The most distinctive residue of this site is an arginine that sits in a loop and offers its positive charge to an approaching protein. It belongs to a NUDIX hydrolase from the Bacteroidota/Chlorobiota group, a member of a family that typically cleaves nucleoside diphosphates linked to another group. The binder is a 93-residue helical minibinder. No binding was measured for any design described here: structures and outcomes alike are computed.

Target sequence: MKGTVTVSAAVIERGKVLLVQEGKEWCRGQWSLPGGRLEENESLADAIVREMEEETGLLIRPTGITRVLRYTSQRGFHVIRFNFVAERIGGELRADGAEILAYAWHDLAQLAAGATPINARTPEIAQQIFRDLHTGQVFPLDAVFDGFERGE

Starting binder sequence: HPMTPEEKKEFEKVKAEVLKIATAFVKDAKKIAKELSKNDISDLKSYIKQMTILTGMLKKYAKNPIDLLDVLEDFSMAAEWFLEDVVEILAKQ

Folding the sequences together gives this model.
């Protein structure tokens, strides 16, 4: 069985989580946590730092990880997703105008309760992440051993 | 940014040929999987499903070269996985 590895991150400020609005035709207008596919020649942490800057202009530092997710995407791929919790350390929010149409800050407690209806991409997966974030089901980064950077 | 009428005509010709190729590949992949059905072909069936979904996305969502390439990259990945598993099944015989 083959599949894809993806990364995403929750940046939470004053109780609100940053979401982005998808611009690709097949998911246009759907909301998601910033993220994307792991590429060759990068660690999981490098991937989410890169994706966050590309999609939002923010510079981040990952600080923790929620539960790892396994699901089938809308394209039928098996996905293994690492969702991080991260702090903003710099940069300025912007949409890239192509793959990301907009960004918004949403109240995490309301998202976790299902009280804020959004047109979420993969809504059951998004709901699970919001519940984990809200209930504090977040683990240290060293719960994941990333062997990418061990070749010297 | 928007395609000229000439560019749109060329795009539609290329898209039609790509769609023919993808459709034929899925059809042949199904035949190969049937011929190998004495083996564990669950992964082959998964890749065929992925390619079938992506062929539908080519038809429905590939309205410019950027969106066409996005779908084709995933189709190519699933097609490569399919062929690799076919070779692995044959190597075990």
């Amino acid at each position: 069985m083959k599949g894809t590895v993806t990364v995403s991150a929750a940046v939470i400020e004053r109780g609100k989580v940053l979401l982005v609005q998808e611009g690709k035709e097949w998911c246009r207008g759907q909301w998601s946590l910033p993220g994307g596919r792991l590429e060759e020649n990068e660690s999981l942490a490098d991937a989410i730092v890169r994706e966050m800057e590309e999609e939002t202009g923010l510079l981040i530092r990952p600080t923790g990880i929620t539960r790892v997710l396994r699901y089938t995407s809308q394209r039928g791929f098996h996905v293994i997703r690492f969702n991080f919790v991260a702090e903003r350390i710099g940069g300025e929010l912007r949409a890239d105008g192509a793959e990301i149409l907009a960004y918004a800050w949403h109240d995490l407690a309301q998202l976790a309760a299902g009280a804020t209806p959004i047109n979420a991409r993969t809504p059951e997966i998004a709901q699970q992440i919001f519940r984990d974030l809200h209930t504090g089901q977040v683990f240290p980064l060293d719960a994941v051993f990333d062997g990418f950077e061990r070749g010297e | 940014h928007p395609m000229t009428p000439e560019e749109k005509k060329e795009f539609e010709k290329v898209k039609a040929e790509v769609l023919k190729i993808a459709t034929a590949f899925v059809k042949d992949a199904k035949k190969i999987a049937k011929e190998l059905s004495k083996n564990d072909i669950s992964d082959l069936k998964s890749y065929i499903k992925q390619m079938t979904i992506l062929t539908g996305m080519l038809k429905k969502y590939a309205k410019n070269p950027i969106d066409l390439l996005d779908v084709l990259e995933d189709f190519s990945m699933a097609a490569e996985w399919f062929l690799e598993d076919v070779v692995e099944i044959l190597a075990k015989q």

The arginine is R75 of the target. Beside it lie G76 and F77, which add a small nonpolar surface, and the loop residues K24, E25 and W26. The N-terminal stretch M1 to T4 forms the other side of the site, and R37 adds a further positive charge. In the starting model, helices 2 and 3 of the binder covered this surface. Binder D70 and D74 paired with R75, Y47 and D43 reached the backbone of K2 and M1, and W81 lay across K2, G3 and F77. Each candidate below was compared with the parent sequence, meaning the best design up to that point.

Candidate 1: W81F

W81, on helix 3 of the binder, packed against K2, G3 and F77 of the target. The mutation W81F kept an aromatic ring but made it smaller. It was predicted to be strongly harmful, and the parent sequence was left unchanged. No reliable placement of the binder was obtained with F81, so its new contacts could not be read. A likely reason is that phenylalanine was too small to fill the space the indole had covered between the N-terminal stretch and F77.

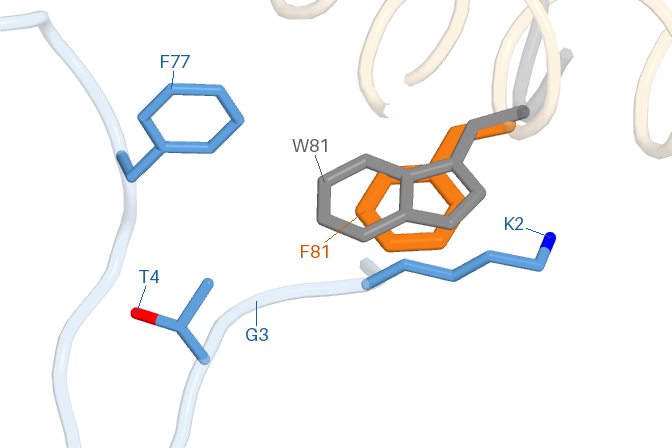
Close-up of W81F, with the old side chain in gray, the new one in orange and target residues K2, G3, T4 and F77 in blue. Each close-up shows one of several predicted models, with close polar atoms joined by dashes; only those that persist from model to model count as bonds in the text.

Candidate 2: Q50I

Q50, on helix 2, packed against G76 and F77, and its side chain hydrogen-bonded to the backbone of G76. Q50I replaced this polar side chain with a branched hydrocarbon. The predicted effect was strongly positive, and I50 was carried forward into the parent sequence. The hydrogen bond was gone, and nearby L54 no longer packed on F77, but I50 still covered both G76 and F77. The gain probably reflects a better match between a nonpolar side chain and this nonpolar patch.

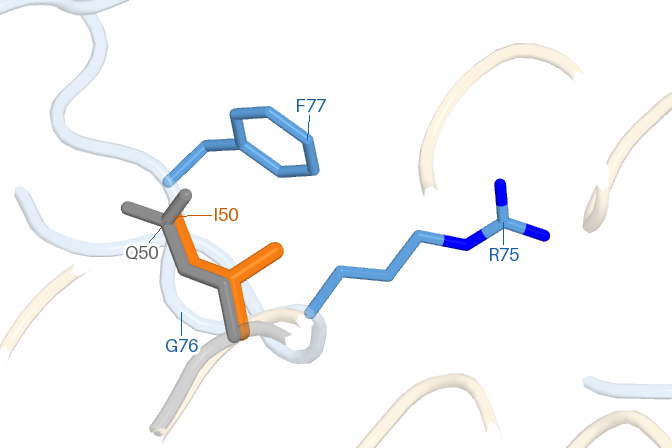
Close-up of Q50I beside target residues R75, G76 and F77.

Candidate 3: D70E

D70, on helix 3, formed salt bridges with K24 and R75 and also packed against K24 and W26. D70E kept the negative charge and lengthened the side chain. The candidate came out behind in the prediction, and D70 was retained. E70 still paired with both K24 and R75, but the contact with W26 was lost. Charge alone therefore did not seem to be enough; the longer side chain probably fitted less well beside W26.

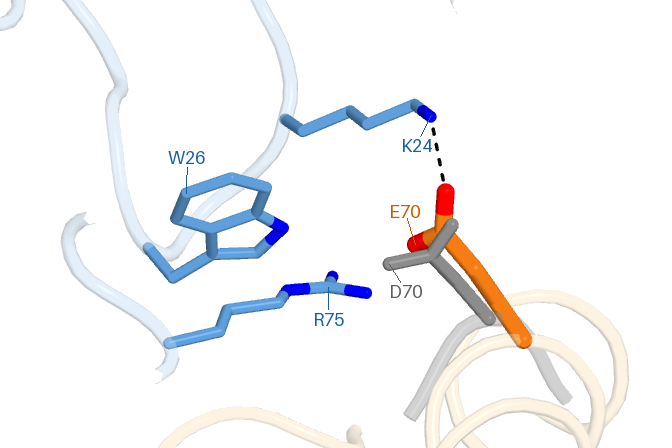
Close-up of D70E beside target residues K24, W26 and R75.

Candidate 4: Y61H

Y61, near the end of helix 2, packed against E25 and W26. Y61H exchanged the phenol for a smaller, more polar aromatic ring. The mutation was predicted to be harmless, with no clear gain either, and the parent sequence kept Y61. H61 held on to W26 but no longer packed on E25. The retained aromatic contact with W26 may explain why so little changed.

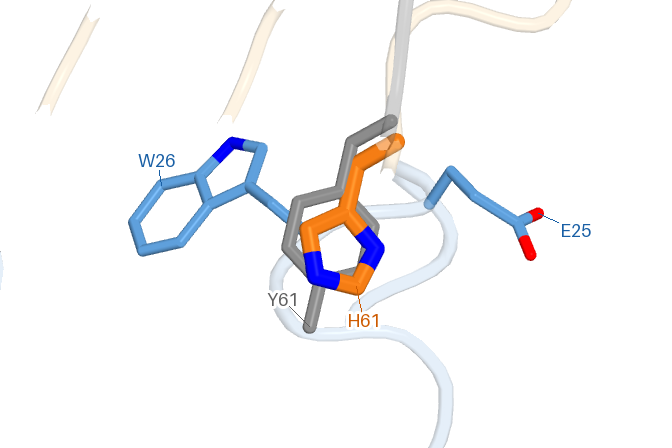
Close-up of Y61H beside target residues E25 and W26.

Candidate 5: M57D

M57, on helix 2, packed against R75 through a flexible, uncharged side chain. M57D put a short acid in its place. This candidate came out ahead in the prediction, and D57 joined I50 in the parent sequence. D57 formed a salt bridge with R75, while D70 gained a hydrogen bond to W26. The likely reason is charge: an acid suits an exposed arginine better than methionine does.

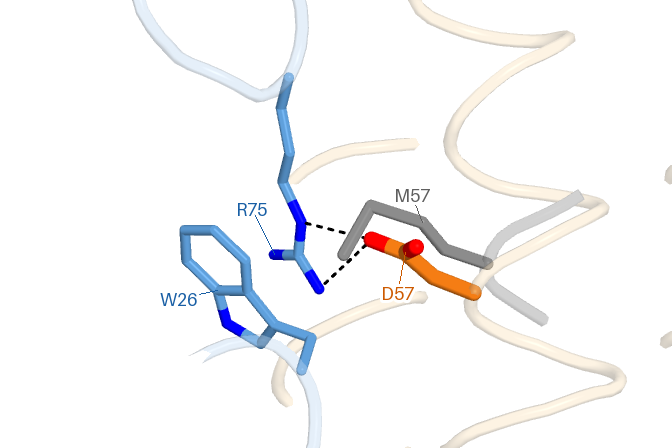
Close-up of M57D beside target residues W26 and R75.

Candidate 6: I50V

I50 packed against G76 and F77. I50V removed one carbon from the side chain while leaving it nonpolar and branched. The predicted effect was negative, and isoleucine stayed. V50 touched the same two target residues, and M77 of the binder even gained a contact with F77. The list of contacts does not account for the loss, although the smaller side chain may have filled the patch less completely.

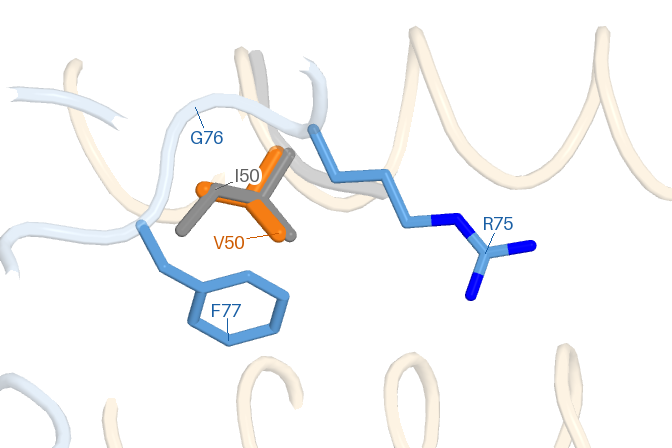
Close-up of I50V beside target residues R75, G76 and F77.

Candidate 7: K60E

K60, on helix 2, had no lasting contact with the target. K60E reversed its charge. The prediction put the candidate level with the parent sequence, which was kept. E60 made no lasting contact either, which fits a position outside the interface where even a reversed charge mattered little.

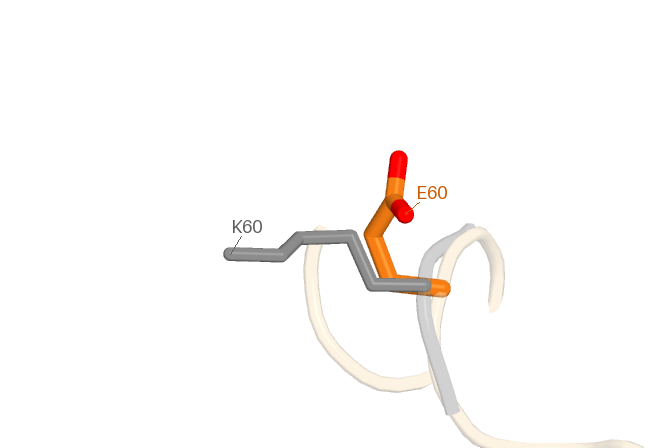
Close-up of K60E, where no target residue is close enough to be drawn.

Candidate 8: I50M + I53K + E84D

Three mutations were made together. I50 packed against G76 and F77, I53 packed against R75 from the same helix, and E84, on helix 3, formed a salt bridge with K2. The combination was predicted to be strongly harmful and was not adopted. M50 and K53 kept their predecessors' contacts, D84 was left with only a marginal contact to K2, and M77 and W81 gained contacts with F77 and T4 respectively. One plausible cost was the positive charge of K53 against the positive R75, but the combined test cannot assign the loss to any one mutation.

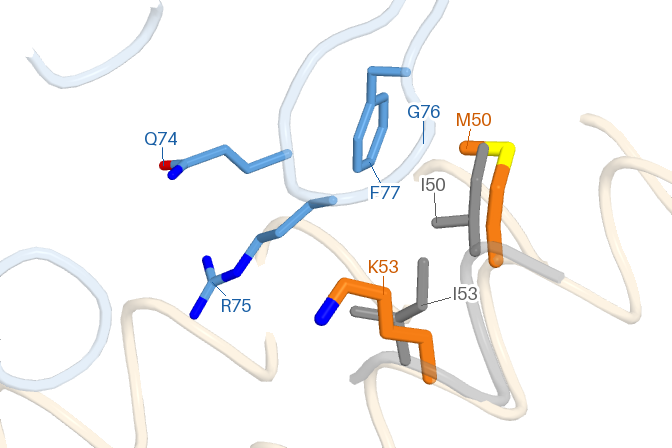
Close-up of I50M and I53K beside target residues Q74, R75, G76 and F77.

Candidate 9: D70L

In the parent sequence, D70 paired with K24 and R75, packed on K24 and hydrogen-bonded to W26. D70L replaced the acid with a nonpolar side chain of moderate size. The candidate fell far behind in the prediction, so D70 remained. L70 kept only a slight contact with K24, and a new contact between L54 and F77 did not make up the difference. Loss of the negative charge between two basic target residues is the likely reason.

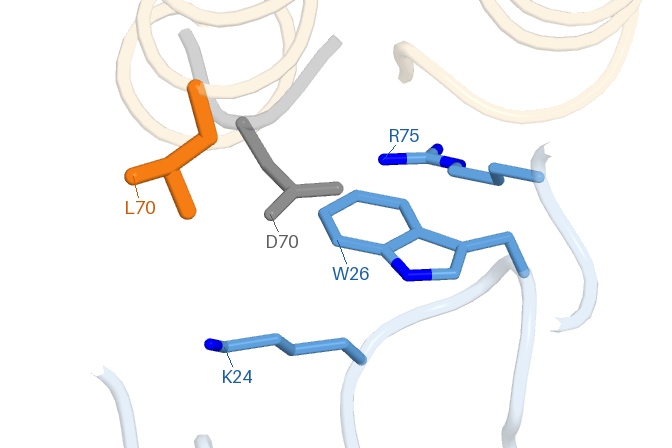
Close-up of D70L beside target residues K24, W26 and R75.

Candidate 10: E84D

E84 formed a salt bridge with K2. E84D, now tested alone, kept the charge on a shorter side chain. The predicted effect was neutral, and E84 stayed for the time being. D84 was only marginally in contact with K2, so this salt bridge appeared to contribute little. The result also makes E84D an unlikely sole cause of the large loss seen when it was combined with I50M and I53K.

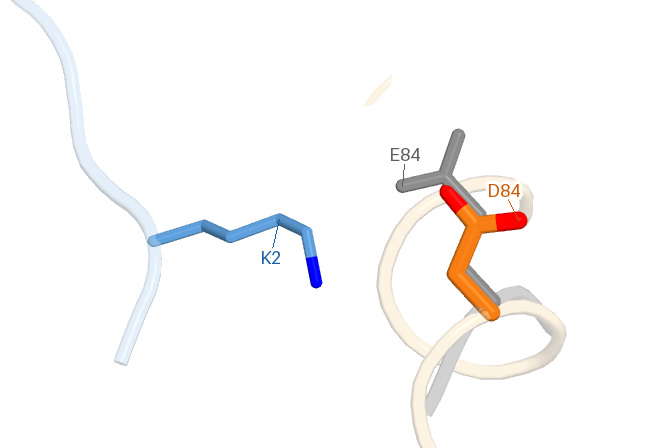
Close-up of E84D beside target residue K2.

Candidate 11: V87E

V87, further along helix 3, had no lasting contact with the target. V87E introduced a negative charge. The mutation was predicted to be harmless, bringing no clear benefit, and the parent sequence was not changed. E87 also lacked a lasting target contact, consistent with a position at which the target places little demand on the side chain.

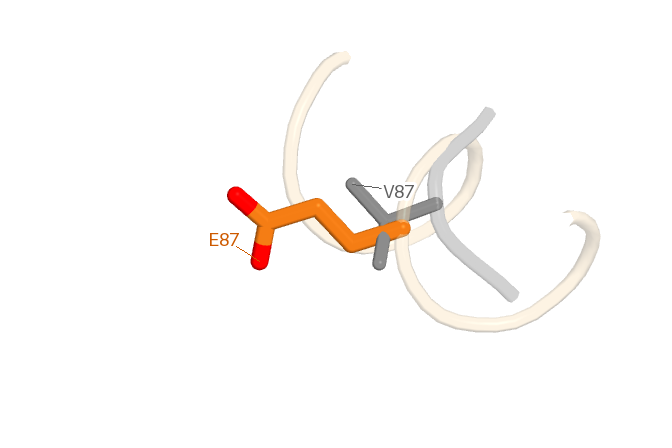
Close-up of V87E, where no target residue is close enough to be drawn.

Candidate 12: D57S

D57 formed a salt bridge with R75. D57S replaced the acid with a small, uncharged polar side chain. The candidate came out behind in the prediction, and D57 was retained. S57 had no lasting contact with the target. The loss of the charge pair with R75 is the simplest explanation, in keeping with the earlier gain from M57D.

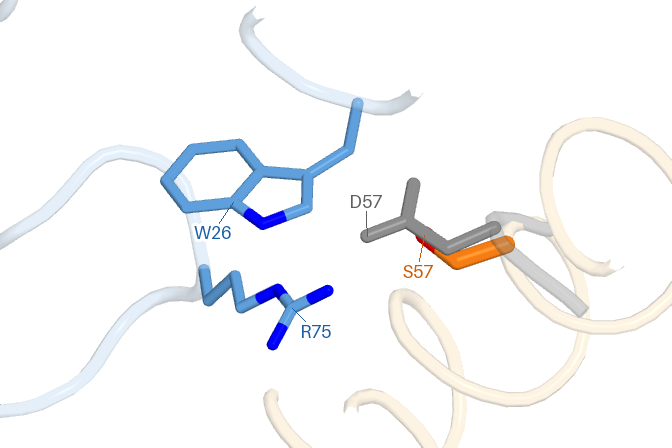
Close-up of D57S beside target residues W26 and R75.

Candidate 13: D70T

D70 again stood between K24 and R75, with its hydrogen bond to W26. D70T offered a polar but uncharged side chain. It was predicted to be harmful, and the aspartate was kept. T70 had only a slight contact with W26, and D67 stopped packing on E25, while L54 gained a contact with F77. Polarity without negative charge probably could not replace the pairing with K24 and R75.

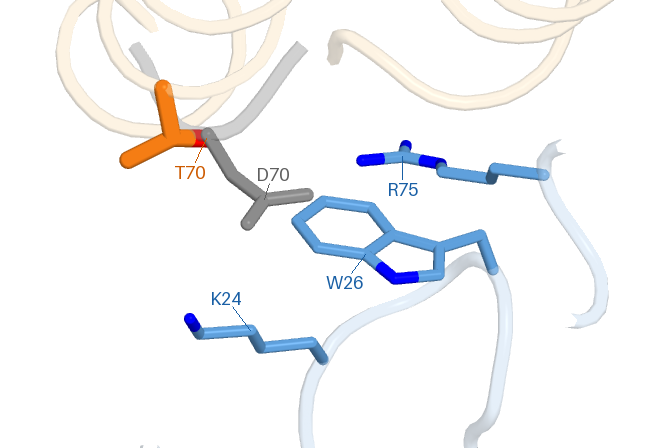
Close-up of D70T beside target residues K24, W26 and R75.

Candidate 14: S76P + E84D + V87E

All three mutations lay on helix 3. S76 and V87 had no lasting target contacts, while E84 paired with K2. The combination was predicted to be helpful, and P76, D84 and E87 all entered the parent sequence. P76 and E87 still made no lasting contacts, and D84 touched K2 only marginally. Elsewhere, D57 now packed on R75 and M77 on F77, but D74 lost its salt bridge with R75. Because E84D and V87E had each been neutral alone, S76P or the combination may be responsible; S76P was never tested alone, and the contacts do not settle the matter.

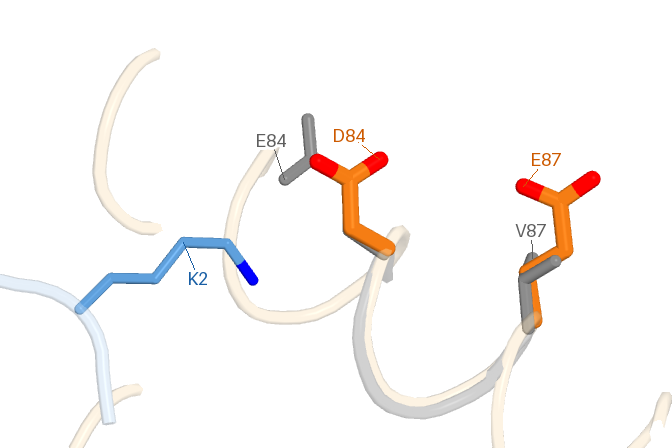
Close-up of E84D and V87E beside target residue K2.

Candidate 15: Y47Q + I53Y + D67R

Y47 packed on K2 and hydrogen-bonded through its side chain to the K2 backbone. I53 packed on R75. D67, on helix 3, packed on E25 and hydrogen-bonded to its backbone, despite the like charges of the two side chains. The triple mutation was predicted to be strongly harmful, and the parent sequence stood. No dependable placement was obtained, so the new contacts are unknown. D67R would bring a positive charge near K24 and R75, which may have contributed, but the three effects cannot be separated.

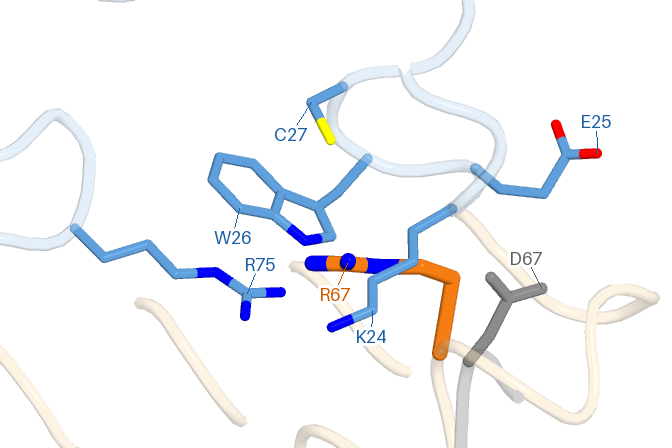
Close-up of D67R laid onto the earlier design's pose, beside target residues K24, E25, W26, C27 and R75.

Candidate 16: Y47F

Y47 packed on K2 and hydrogen-bonded to its backbone. Y47F removed only the hydroxyl group. The predicted effect was negative, and Y47 was kept. F47 still packed on K2 but lacked the hydrogen bond, and D43 no longer packed on M1. Since the ring contact remained, the missing hydroxyl is the likely reason.

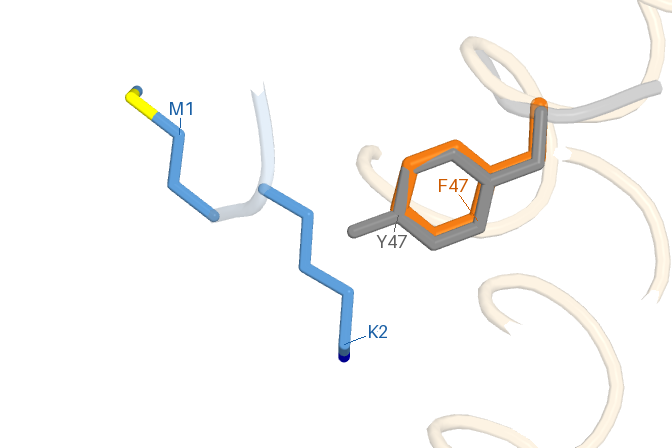
Close-up of Y47F beside target residues M1 and K2.

The final design

The overall best design was the parent sequence reached with candidate 14. It carried Q50I, M57D, S76P, E84D and V87E, and was predicted to be far better than the starting design.

Final binder sequence: HPMTPEEKKEFEKVKAEVLKIATAFVKDAKKIAKELSKNDISDLKSYIKIMTILTGDLKKYAKNPIDLLDVLEDFPMAAEWFLDDVEEILAKQ

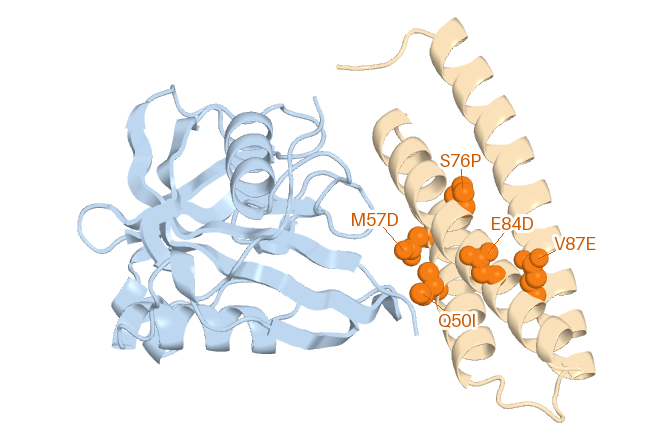
The whole final complex, with the target in pale blue, the binder in pale orange and the side chains that differ from the start shown as orange spheres.

What this target wants from a binder

The predictions favor negative charge facing the basic part of the site. At position 70, aspartate between K24 and R75 outperformed glutamate, threonine and leucine, so both charge and a compact side chain appeared to matter. At position 57, aspartate facing R75 was favored over methionine and serine.

Against G76 and F77, the predictions favor isoleucine at position 50. Glutamine and valine each fared worse in direct comparisons; methionine was tested only within a losing combination. Tryptophan at position 81 was strongly preferred to phenylalanine, which argues for a large aromatic side chain across K2, G3 and F77. At position 47, tyrosine was favored over phenylalanine, pointing to the value of a hydroxyl group that can bond to the K2 backbone. Position 61 was more tolerant, accepting tyrosine or histidine next to W26.

The main things to avoid are losing the acids that face K24 and R75, and shrinking the side chains that cover the nonpolar patch. Adding positive charge near R75 is also a reasonable concern, but I53K and D67R were tested only in combinations, so the evidence is indirect. Positions 60 and 87 tolerated a change of charge, and shortening the acid at 84 cost little. Proline at 76 belongs to the best design, though its own contribution remains open.